Researcher: The target is a ricin-type beta-trefoil lectin-like domain from Micromonospora viridifaciens.

Target sequence: MAFLMIVTGFPSGAQAAFNTYQYYEFVNRHSGGCMEVDYGRTYSGADVTEDWCFGSVNYQRWQFRPTGEPGWYQIAVKHTGMCLSVRGAQVVDGADVVQESCMNVDHQKWKVVDLSYGYIQIVAKHSYKCLDLAGGDWNIIQHYCWNGNNQQWWLRSVS

Starting binder: DDIAEIIKKLEKKLRDLRYRIVAKALEQGGDDDDSEVMKMLKALKKNLRKVRREYDDDDDDDDGDDDDPKRRRRIKQLRKIRKALLKLKKKAQ

Co-folded model of the target and the binder:
């Protein structure tokens, strides 16, 4: 029954698990930085990148939103309300991740996969690829899932 | 001077400057695309993180020996980054 599945958004451990009404910083395990909409840009299609965690800016704060499909969430940034999206619904490794107006589409739906205590992968529904911090330019892309720390995140709640 | 501490200080200065540049752009209606300032920010972040990575990966001890060529190279790199940061601060005003 779907209501039981919605309850599984309960903080299974973990009380530290995410919920759909708080905002989180997404902290990259490799860099220690935060996922952000680059430079706080407000337009649809603006790049999502990594930068130092400031702790106080809304363009580094993200909220999980239910999609009606258990286990799959939109991830919306606080400053615009727009959704984390793979540009153009591309399925290739290296495709850019951006903010876009929220739509009920698979390239804006994400699953959290618990890897180890406190670390997660974040998997795009349309491609089954991972949210990945690309070296060199600090861009965030989708990339096939592997055990690299650049694809591992932890969620830091903000009040 | 401790190289780790110099890196931390420059990272904080660049972090604070980027925060202020973005905050000013948002206050002014958002999407000011001053490509020169943004290019300078990106280049400084890249260069500073390169120095941090090389320092963290160095298998030599950091004993503060001014005759160590690697230490002198890192200090020279950090001085260039500091100069570029000051130039960026002026241009972003």
């Amino acid at each position: 029954m779907a209501f039981l599945m919605i309850v599984t958004g309960f903080p299974s451990g973990a009380q530290a698990a995410f919920n759909t009404y708080q905002y989180y910083e997404f902290v990259n395990r490799h860099s220690g930085g935060c996922m952000e909409v680059d430079y706080g840009r407000t337009y649809s299609g603006a790049d999502v990148t990594e930068d130092w965690c400031f702790g106080s800016v809304n363009y580094q704060r993200w909220q999980f939103r239910p999609t009606g499909e258990p286990g799959w969430y939109q991830i919306a940034v606080k400053h615009t309300g727009m959704c984390l999206s793979v540009r153009g619904a591309q399925v290739v490794d290296g495709a850019d991740v951006v903010q876009e107006s929220c739509m009920n589409v698979d390239h804006q739906k994400w699953k959290v996969v618990d890897l180890s205590y406190g670390y997660i992968q974040i998997v795009a529904k349309h491609s089954y690829k991972c949210l990945d911090l690309a070296g060199g330019d600090w861009n965030i892309i989708q990339h096939y899932c592997w055990n690299g720390n650049n694809q591992q995140w932890w969620l830091r709640s903000v009040s | 001077d401790d190289i780790a501490e110099i890196i931390k200080k420059l990272e904080k200065k660049l972090r604070d400057l980027r925060y202020r540049i973005v905050a000013k752009a948002l206050e002014q209606g958002g999407d000011d695309d001053d490509s020169e300032v943004m290019k300078m920010l990106k280049a400084l972040k890249k260069n500073l993180r390169k120095v941090r990575r090389e320092y963290d990966d160095d298998d030599d001890d950091d004993d503060g020996d001014d005759d160590d060529p690697k230490r002198r190279r890192r200090i020279k790199q950090l001085r260039k980054i500091r100069k570029a940061l000051l130039k960026l601060k002026k241009k972003a005003q």

Modeller: Every structure here is predicted, and every verdict on binding is computed from those structures rather than measured.

Researcher: The first trial swaps Val22 to Ala in the binder's first helix, where valine rests against target Tyr39 and Tyr59. Should I expect that to leave binding intact, or change it?

Modeller: Change it, much for the worse, the prediction says. No reliable bound arrangement emerges. Alanine probably leaves too much empty space against the tyrosines.

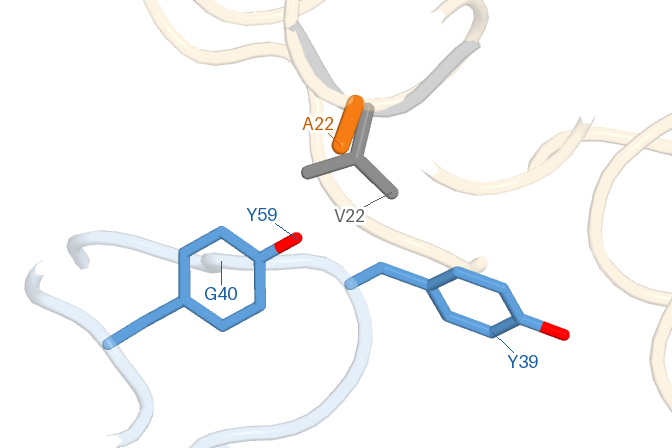
Val22 to Ala overlaid on the earlier pose, with the old side chain gray, the new one orange, and target Tyr39, Gly40 and Tyr59 blue. These views use one predicted model apiece and draw its polar contacts as dashes; some don't hold up in repeat predictions, and the text doesn't count them.

Researcher: Binder Leu26 touches target Gly40 and Tyr59, and the backbone of loop residue Asp32 hydrogen-bonds to target Arg41. Does Leu26 to Phe with Asp32 to Ala compromise recognition?

Modeller: Yes, predicted recognition suffers, and the binder's placement becomes uncertain. The ring may be too bulky, or the loop may change shape, but this trial can't separate the swaps.

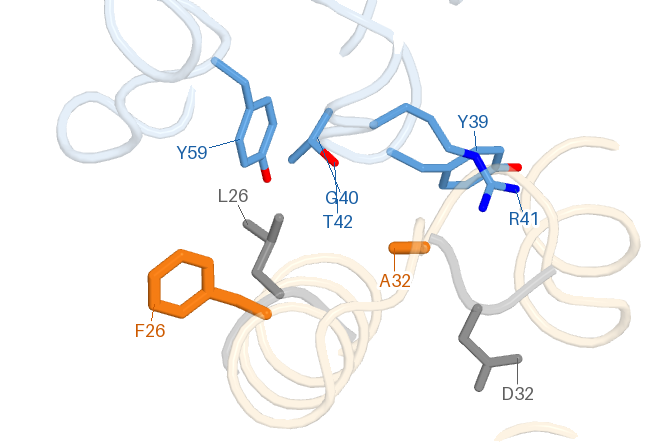
Leu26 to Phe and Asp32 to Ala overlaid on the earlier pose, near target Gly40, Arg41 and Tyr59.

Researcher: Arg18, in the binder's first helix, forms salt bridges with target Glu36 and Asp51 and lies against Tyr39. Tell me whether Arg18 to His affects binding.

Modeller: It seems to: predicted binding improves, making this the current lead. Histidine gives up the salt bridges and sits against target Tyr39 and Phe54. The binder's second helix also gains contacts with target Gly136 and Trp138, though Lys45 lets go of target Glu50. A compact polar side chain may suit this aromatic patch better than a long charged one.

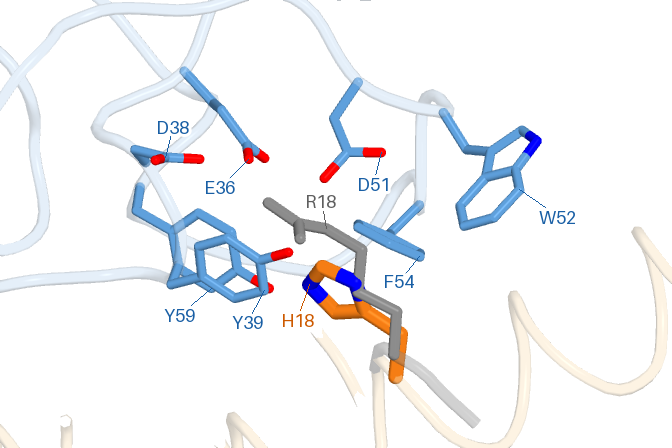
Arg18 to His, with target Glu36, Tyr39, Asp51 and Phe54.

Researcher: Binder Arg15 lies across target Trp52 and Phe54 and hydrogen-bonds to the Cys53 backbone. Arg79, in the third helix, has no lasting target contact. Is Arg15 to Met with Arg79 to Lys worth pursuing?

Modeller: Yes, it is predicted to bind better, and both swaps join the current lead. Methionine loses the hydrogen bond but stays on the rings, while binder Arg49 settles against target Asp51 and Trp52. Lys79 remains out of contact. A flexible, uncharged chain plausibly suits those rings, although neither swap is tested alone.

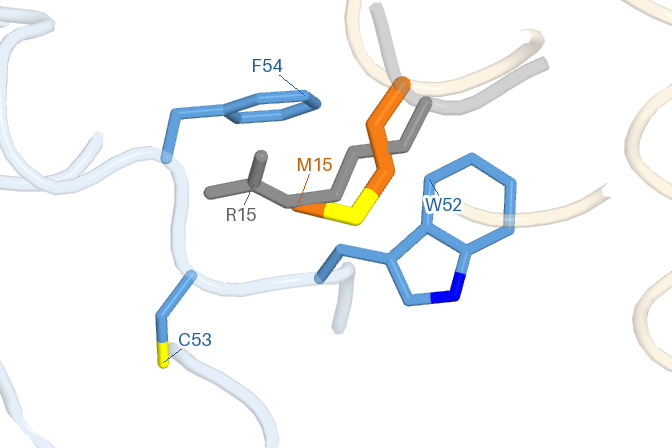
Arg15 to Met, with target Trp52, Cys53 and Phe54.

Researcher: In the binder's loop, Asp33 leans on target Arg41 and forms a salt bridge with it. Should Asp33 to Val bind worse than the current lead?

Modeller: Yes, worse by prediction. Valine makes no lasting target contact, and binder Arg49 also loses its hold on target Asp51. The missing negative charge probably leaves the loop less well tethered.

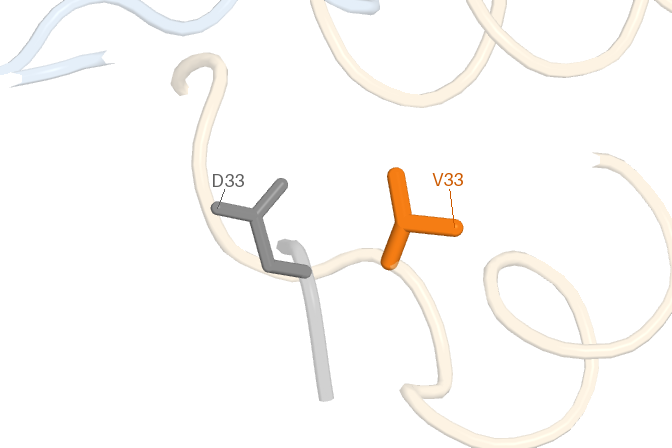
Asp33 to Val, with the earlier binder overlaid on the new pose and no target residue near enough to draw.

Researcher: Next, Asp33 to Glu comes with Arg49 to Lys. Besides the aspartate's link to target Arg41, this involves a second-helix arginine that bridges to target Glu50 and Asp51, hydrogen-bonds to the Glu50 backbone, and touches Trp52 and Trp138. Should I expect binding to stay intact?

Modeller: No, expect a change for the worse. Glu33 touches target Arg41 without a salt bridge and hydrogen-bonds to Tyr43. Lys49 keeps target Asp51 and Trp138 but loses Glu50 and Trp52. Lysine may be unable to replace arginine's broad, flat tip, though either swap could be responsible.

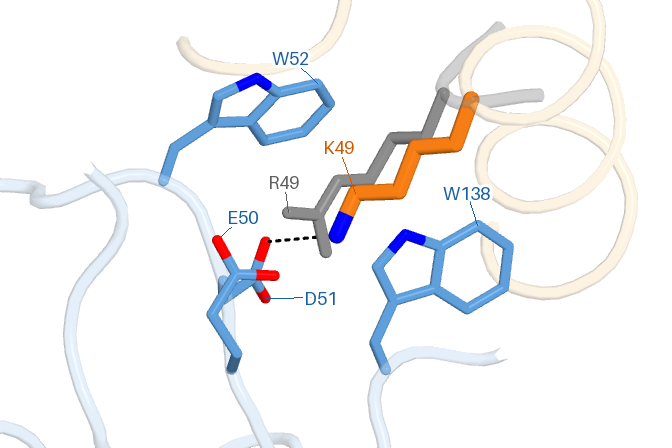
Arg49 to Lys, with target Glu50, Asp51, Trp52 and Trp138.

Researcher: Tyr19, in the binder's first helix, touches target Val57. Does Tyr19 to Val compromise recognition?

Modeller: No, predicted recognition improves, and this becomes the current lead. Valine contacts target Phe54 as well as Val57, and binder Glu11 now meets target Trp52. The smaller hydrophobic side chain may let the helix sit more snugly.

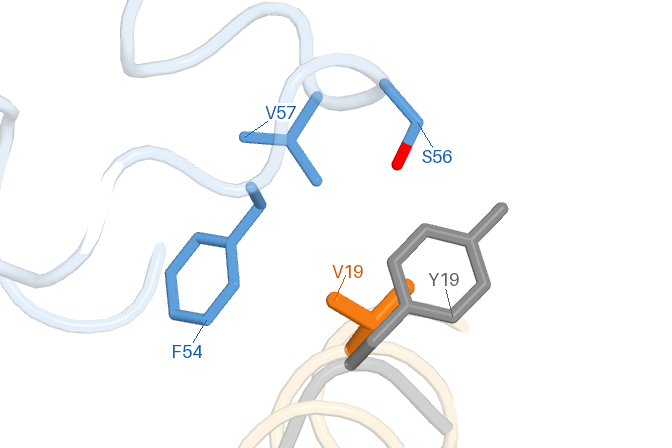
Tyr19 to Val, with target Phe54, Ser56 and Val57.

Researcher: Leu41, in the binder's second helix, rests on target Tyr39. Tell me whether Leu41 to Gly affects binding.

Modeller: It seems to: modelled binding weakens. Glycine only grazes the tyrosine, binder Leu26 leaves target Tyr59, and the salt bridge to target Arg41 passes from binder Asp33 to Asp34. Glycine removes hydrophobic cover and probably loosens the helix too.

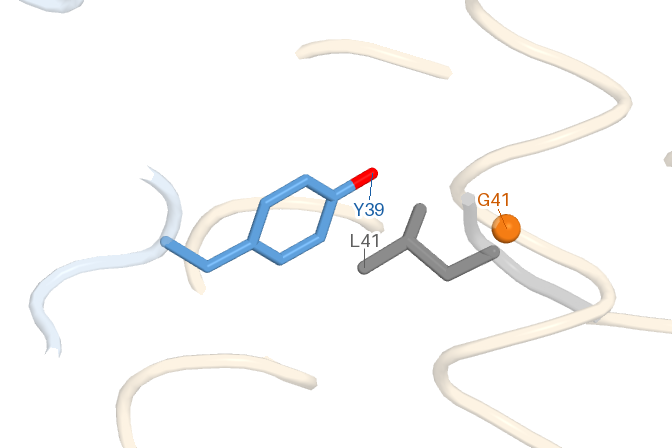
Leu41 to Gly, with target Tyr39.

Researcher: Binder Arg49 still engages target Glu50, Asp51, Trp52 and Trp138. Is Arg49 to Ala worth pursuing?

Modeller: No, it is predicted to bind far worse. Of those partners, only Trp138 remains. This swap stands alone, so it points to arginine as an anchor, probably because it pairs with the acids while lying against the tryptophans.

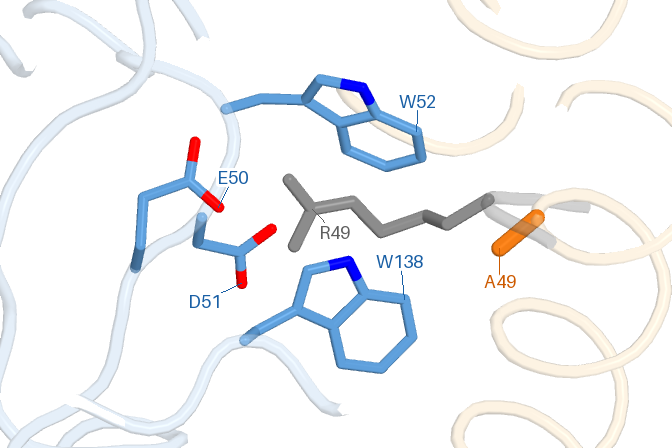
Arg49 to Ala, with target Glu50, Asp51, Trp52 and Trp138.

Researcher: Binder Val22 sits against target Tyr39 and Tyr59, while loop residue Asp31 just brushes target Arg41 and Tyr43. Should Val22 to Ser with Asp31 to Gln bind worse than the current lead?

Modeller: Yes, far worse in the prediction. Serine hydrogen-bonds to target Tyr59 but loses valine's packing, and Gln31 has no lasting contact. The swaps are confounded, but the earlier alanine result also suggests that position 22 needs hydrophobic bulk.

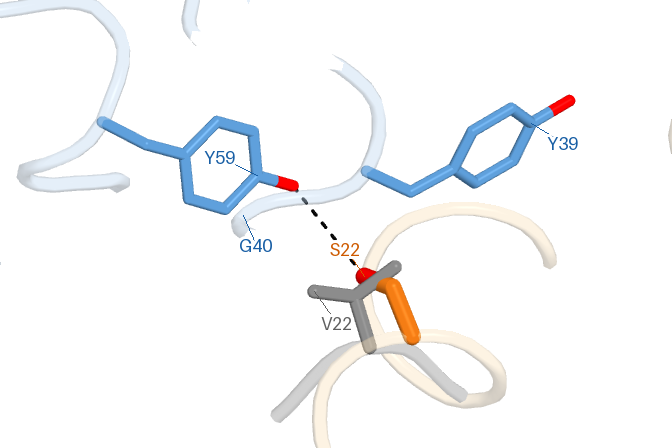
Val22 to Ser, with target Tyr39, Gly40 and Tyr59.

Researcher: Binder Met15 lies on target Trp52 and Phe54. Should I expect Met15 to Leu to leave binding intact, or change it?

Modeller: Change it, for the worse, according to the prediction. Leucine touches the same rings, so the contacts don't explain the drop. Perhaps an unbranched chain follows their surface more closely.

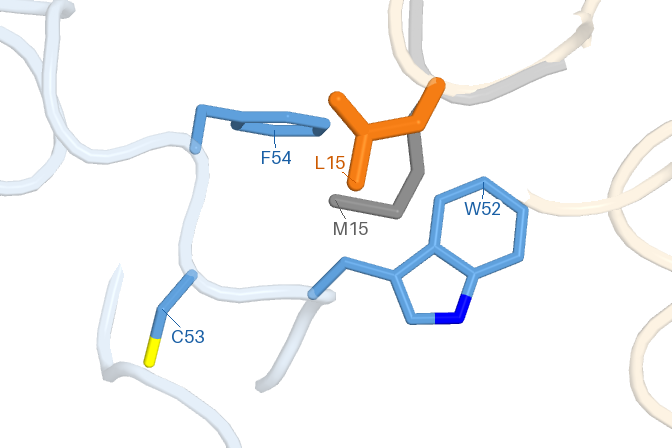
Met15 to Leu, with target Trp52, Cys53 and Phe54.

Researcher: Binder Asp33 pairs with target Arg41, and Ala43, in the second helix, has no lasting target contact. Does Asp33 to Glu with Ala43 to Ile compromise recognition?

Modeller: No, predicted recognition is about the same, and the current lead stays. Glutamate keeps the salt bridge and adds a hydrogen bond to target Tyr43, while Ile43 stays out of contact. Either acid seems acceptable here. That casts suspicion on Arg49 to Lys in the earlier pair, although the surrounding sequence differs.

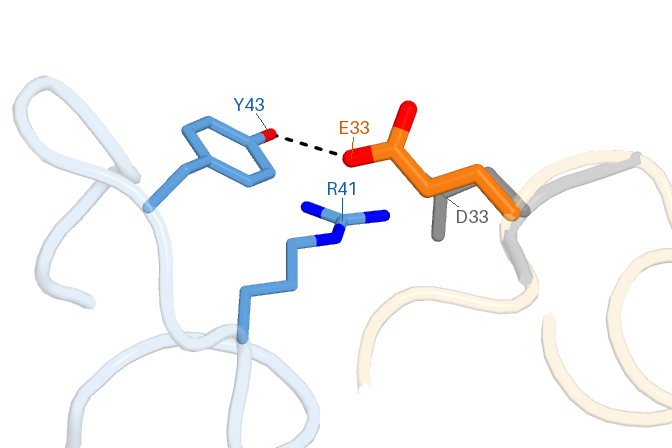
Asp33 to Glu, with target Arg41 and Tyr43.

Researcher: Leu14, in the binder's first helix, presses against target Trp52. Tell me whether Leu14 to Gly affects binding.

Modeller: It seems to: predicted binding weakens sharply, and no dependable docking is found. Glycine offers the tryptophan no side chain and may also destabilize the helix.

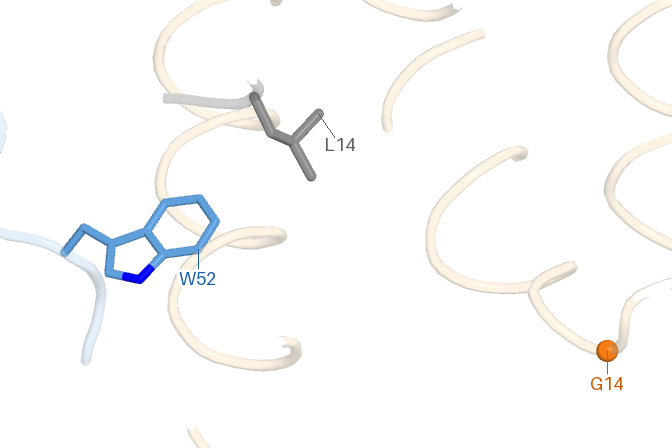
Leu14 to Gly overlaid on the earlier pose, with target Trp52.

Researcher: In the current lead, His18 touches target Tyr39 and Phe54 and hydrogen-bonds to Tyr59. Arg53, in the binder's second helix, rests on target Gly136 and Trp138. Is His18 to Ile with Arg53 to Gln worth pursuing?

Modeller: No, it is expected to bind far worse, and its position on the target is unresolved. Isoleucine is branched and nonpolar, and glutamine has less reach than arginine. Either could matter.

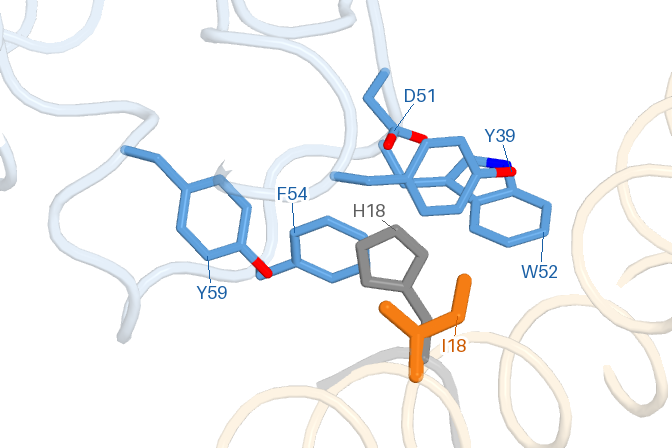
His18 to Ile overlaid on the earlier pose, with target Tyr39, Phe54 and Tyr59.

Researcher: Take that same histidine, among target Tyr39, Phe54 and Tyr59. Should His18 to Lys bind worse than the current lead?

Modeller: Yes, the predicted loss is large. Lysine still touches Tyr39 and Phe54 and restores the salt bridges to target Glu36 and Asp51, but the Tyr59 hydrogen bond goes. Binder Glu11, Leu26 and Lys45 each lose an aromatic partner. As with arginine, reaching those acids may cost more in fit than it returns.

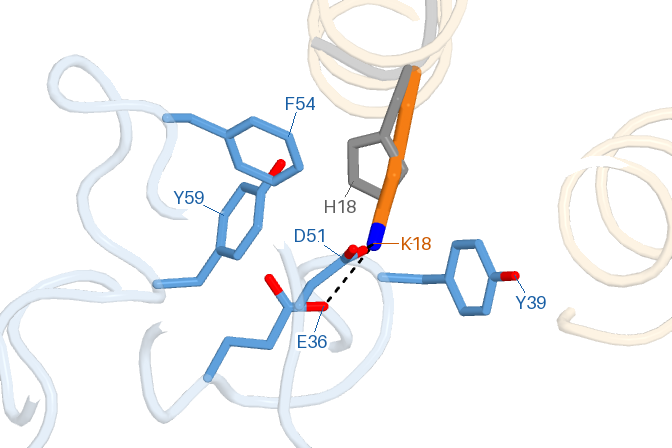
His18 to Lys, with target Glu36, Tyr39, Asp51, Phe54 and Tyr59.

Researcher: Should I expect His18 to Asn, amid the same target rings, to leave binding intact, or change it?

Modeller: Leave it about intact, by prediction, so the current lead keeps histidine. Asparagine retains only target Phe54, and binder Leu26 leaves target Tyr59. Evidently the histidine's hydrogen bond is dispensable, and being compact and polar may matter more.

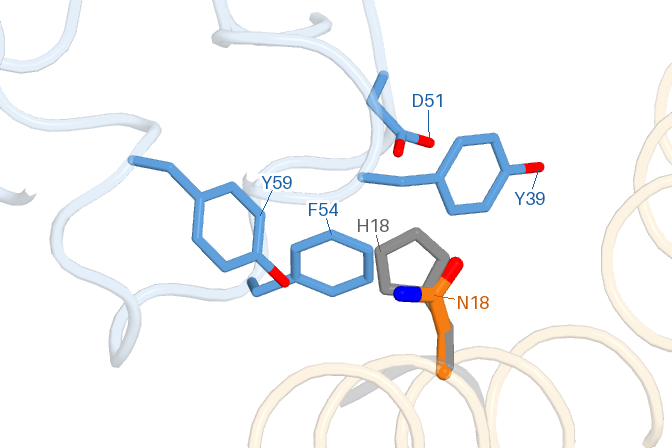
His18 to Asn, with target Tyr39, Phe54 and Tyr59.

Researcher: Glu11, in the binder's first helix, touches target Trp52. Does Glu11 to His compromise recognition?

Modeller: Yes, predicted recognition is poorer. Histidine still touches the tryptophan, while binder Arg53 loses target Gly136 and Asp33 lies closer against target Arg41. These shifts offer no clear explanation.

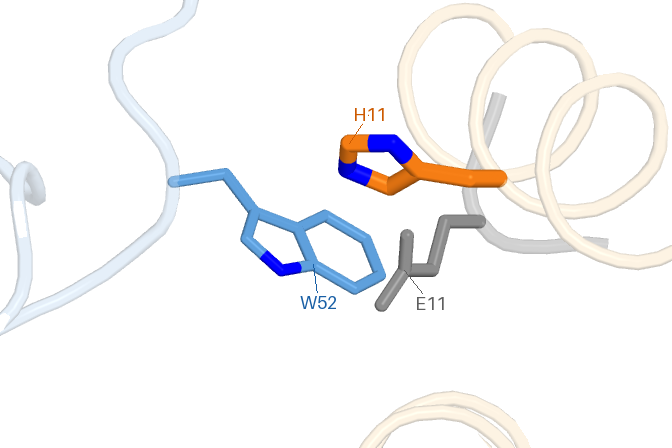
Glu11 to His, with target Trp52.

Researcher: Which design is best overall?

Modeller: The current lead, carrying Arg15 to Met, Arg18 to His, Tyr19 to Val and Arg79 to Lys. It is predicted to bind far better than the starting design, with a confidently modelled interface.

Final binder: DDIAEIIKKLEKKLMDLHVRIVAKALEQGGDDDDSEVMKMLKALKKNLRKVRREYDDDDDDDDGDDDDPKRRRRIKQLKKIRKALLKLKKKAQ

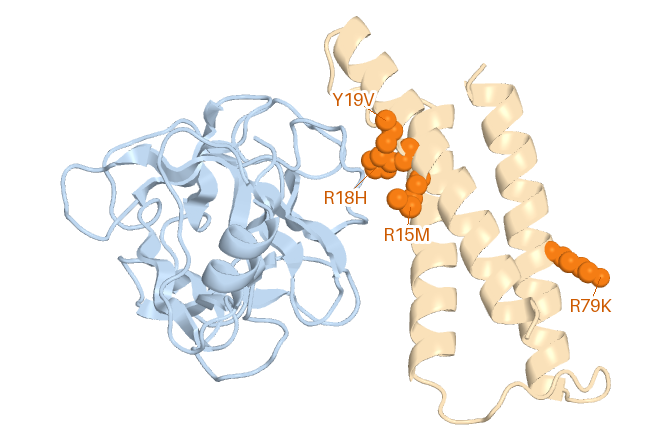
The final complex, with the target pale blue, the binder pale orange, and side chains that differ from the start as orange spheres.

Researcher: What does this target want from a binder?

Modeller: The predictions favor well-fitted hydrophobic side chains over its aromatic loops. On the binder's first helix, that means Leu14 against target Trp52, Met15 across Trp52 and Phe54, a small Val19 by Phe54 and Val57, and Val22 against Tyr39 and Tyr59. Position 18 does best with compact, polar histidine or asparagine, and position 11 prefers glutamate to histidine.

On the binder's second helix, they favor Leu41 over target Tyr39 and Arg49 spanning target Glu50, Asp51, Trp52 and Trp138. The loop does best with an acid at position 33, facing target Arg41.

They argue against glycine at binder positions 14 and 41, shrinking Val22 or Arg49, leucine at 15, and valine at 33. They also disfavor arginine or lysine at 18, where snug packing appears to count for more than extra salt bridges.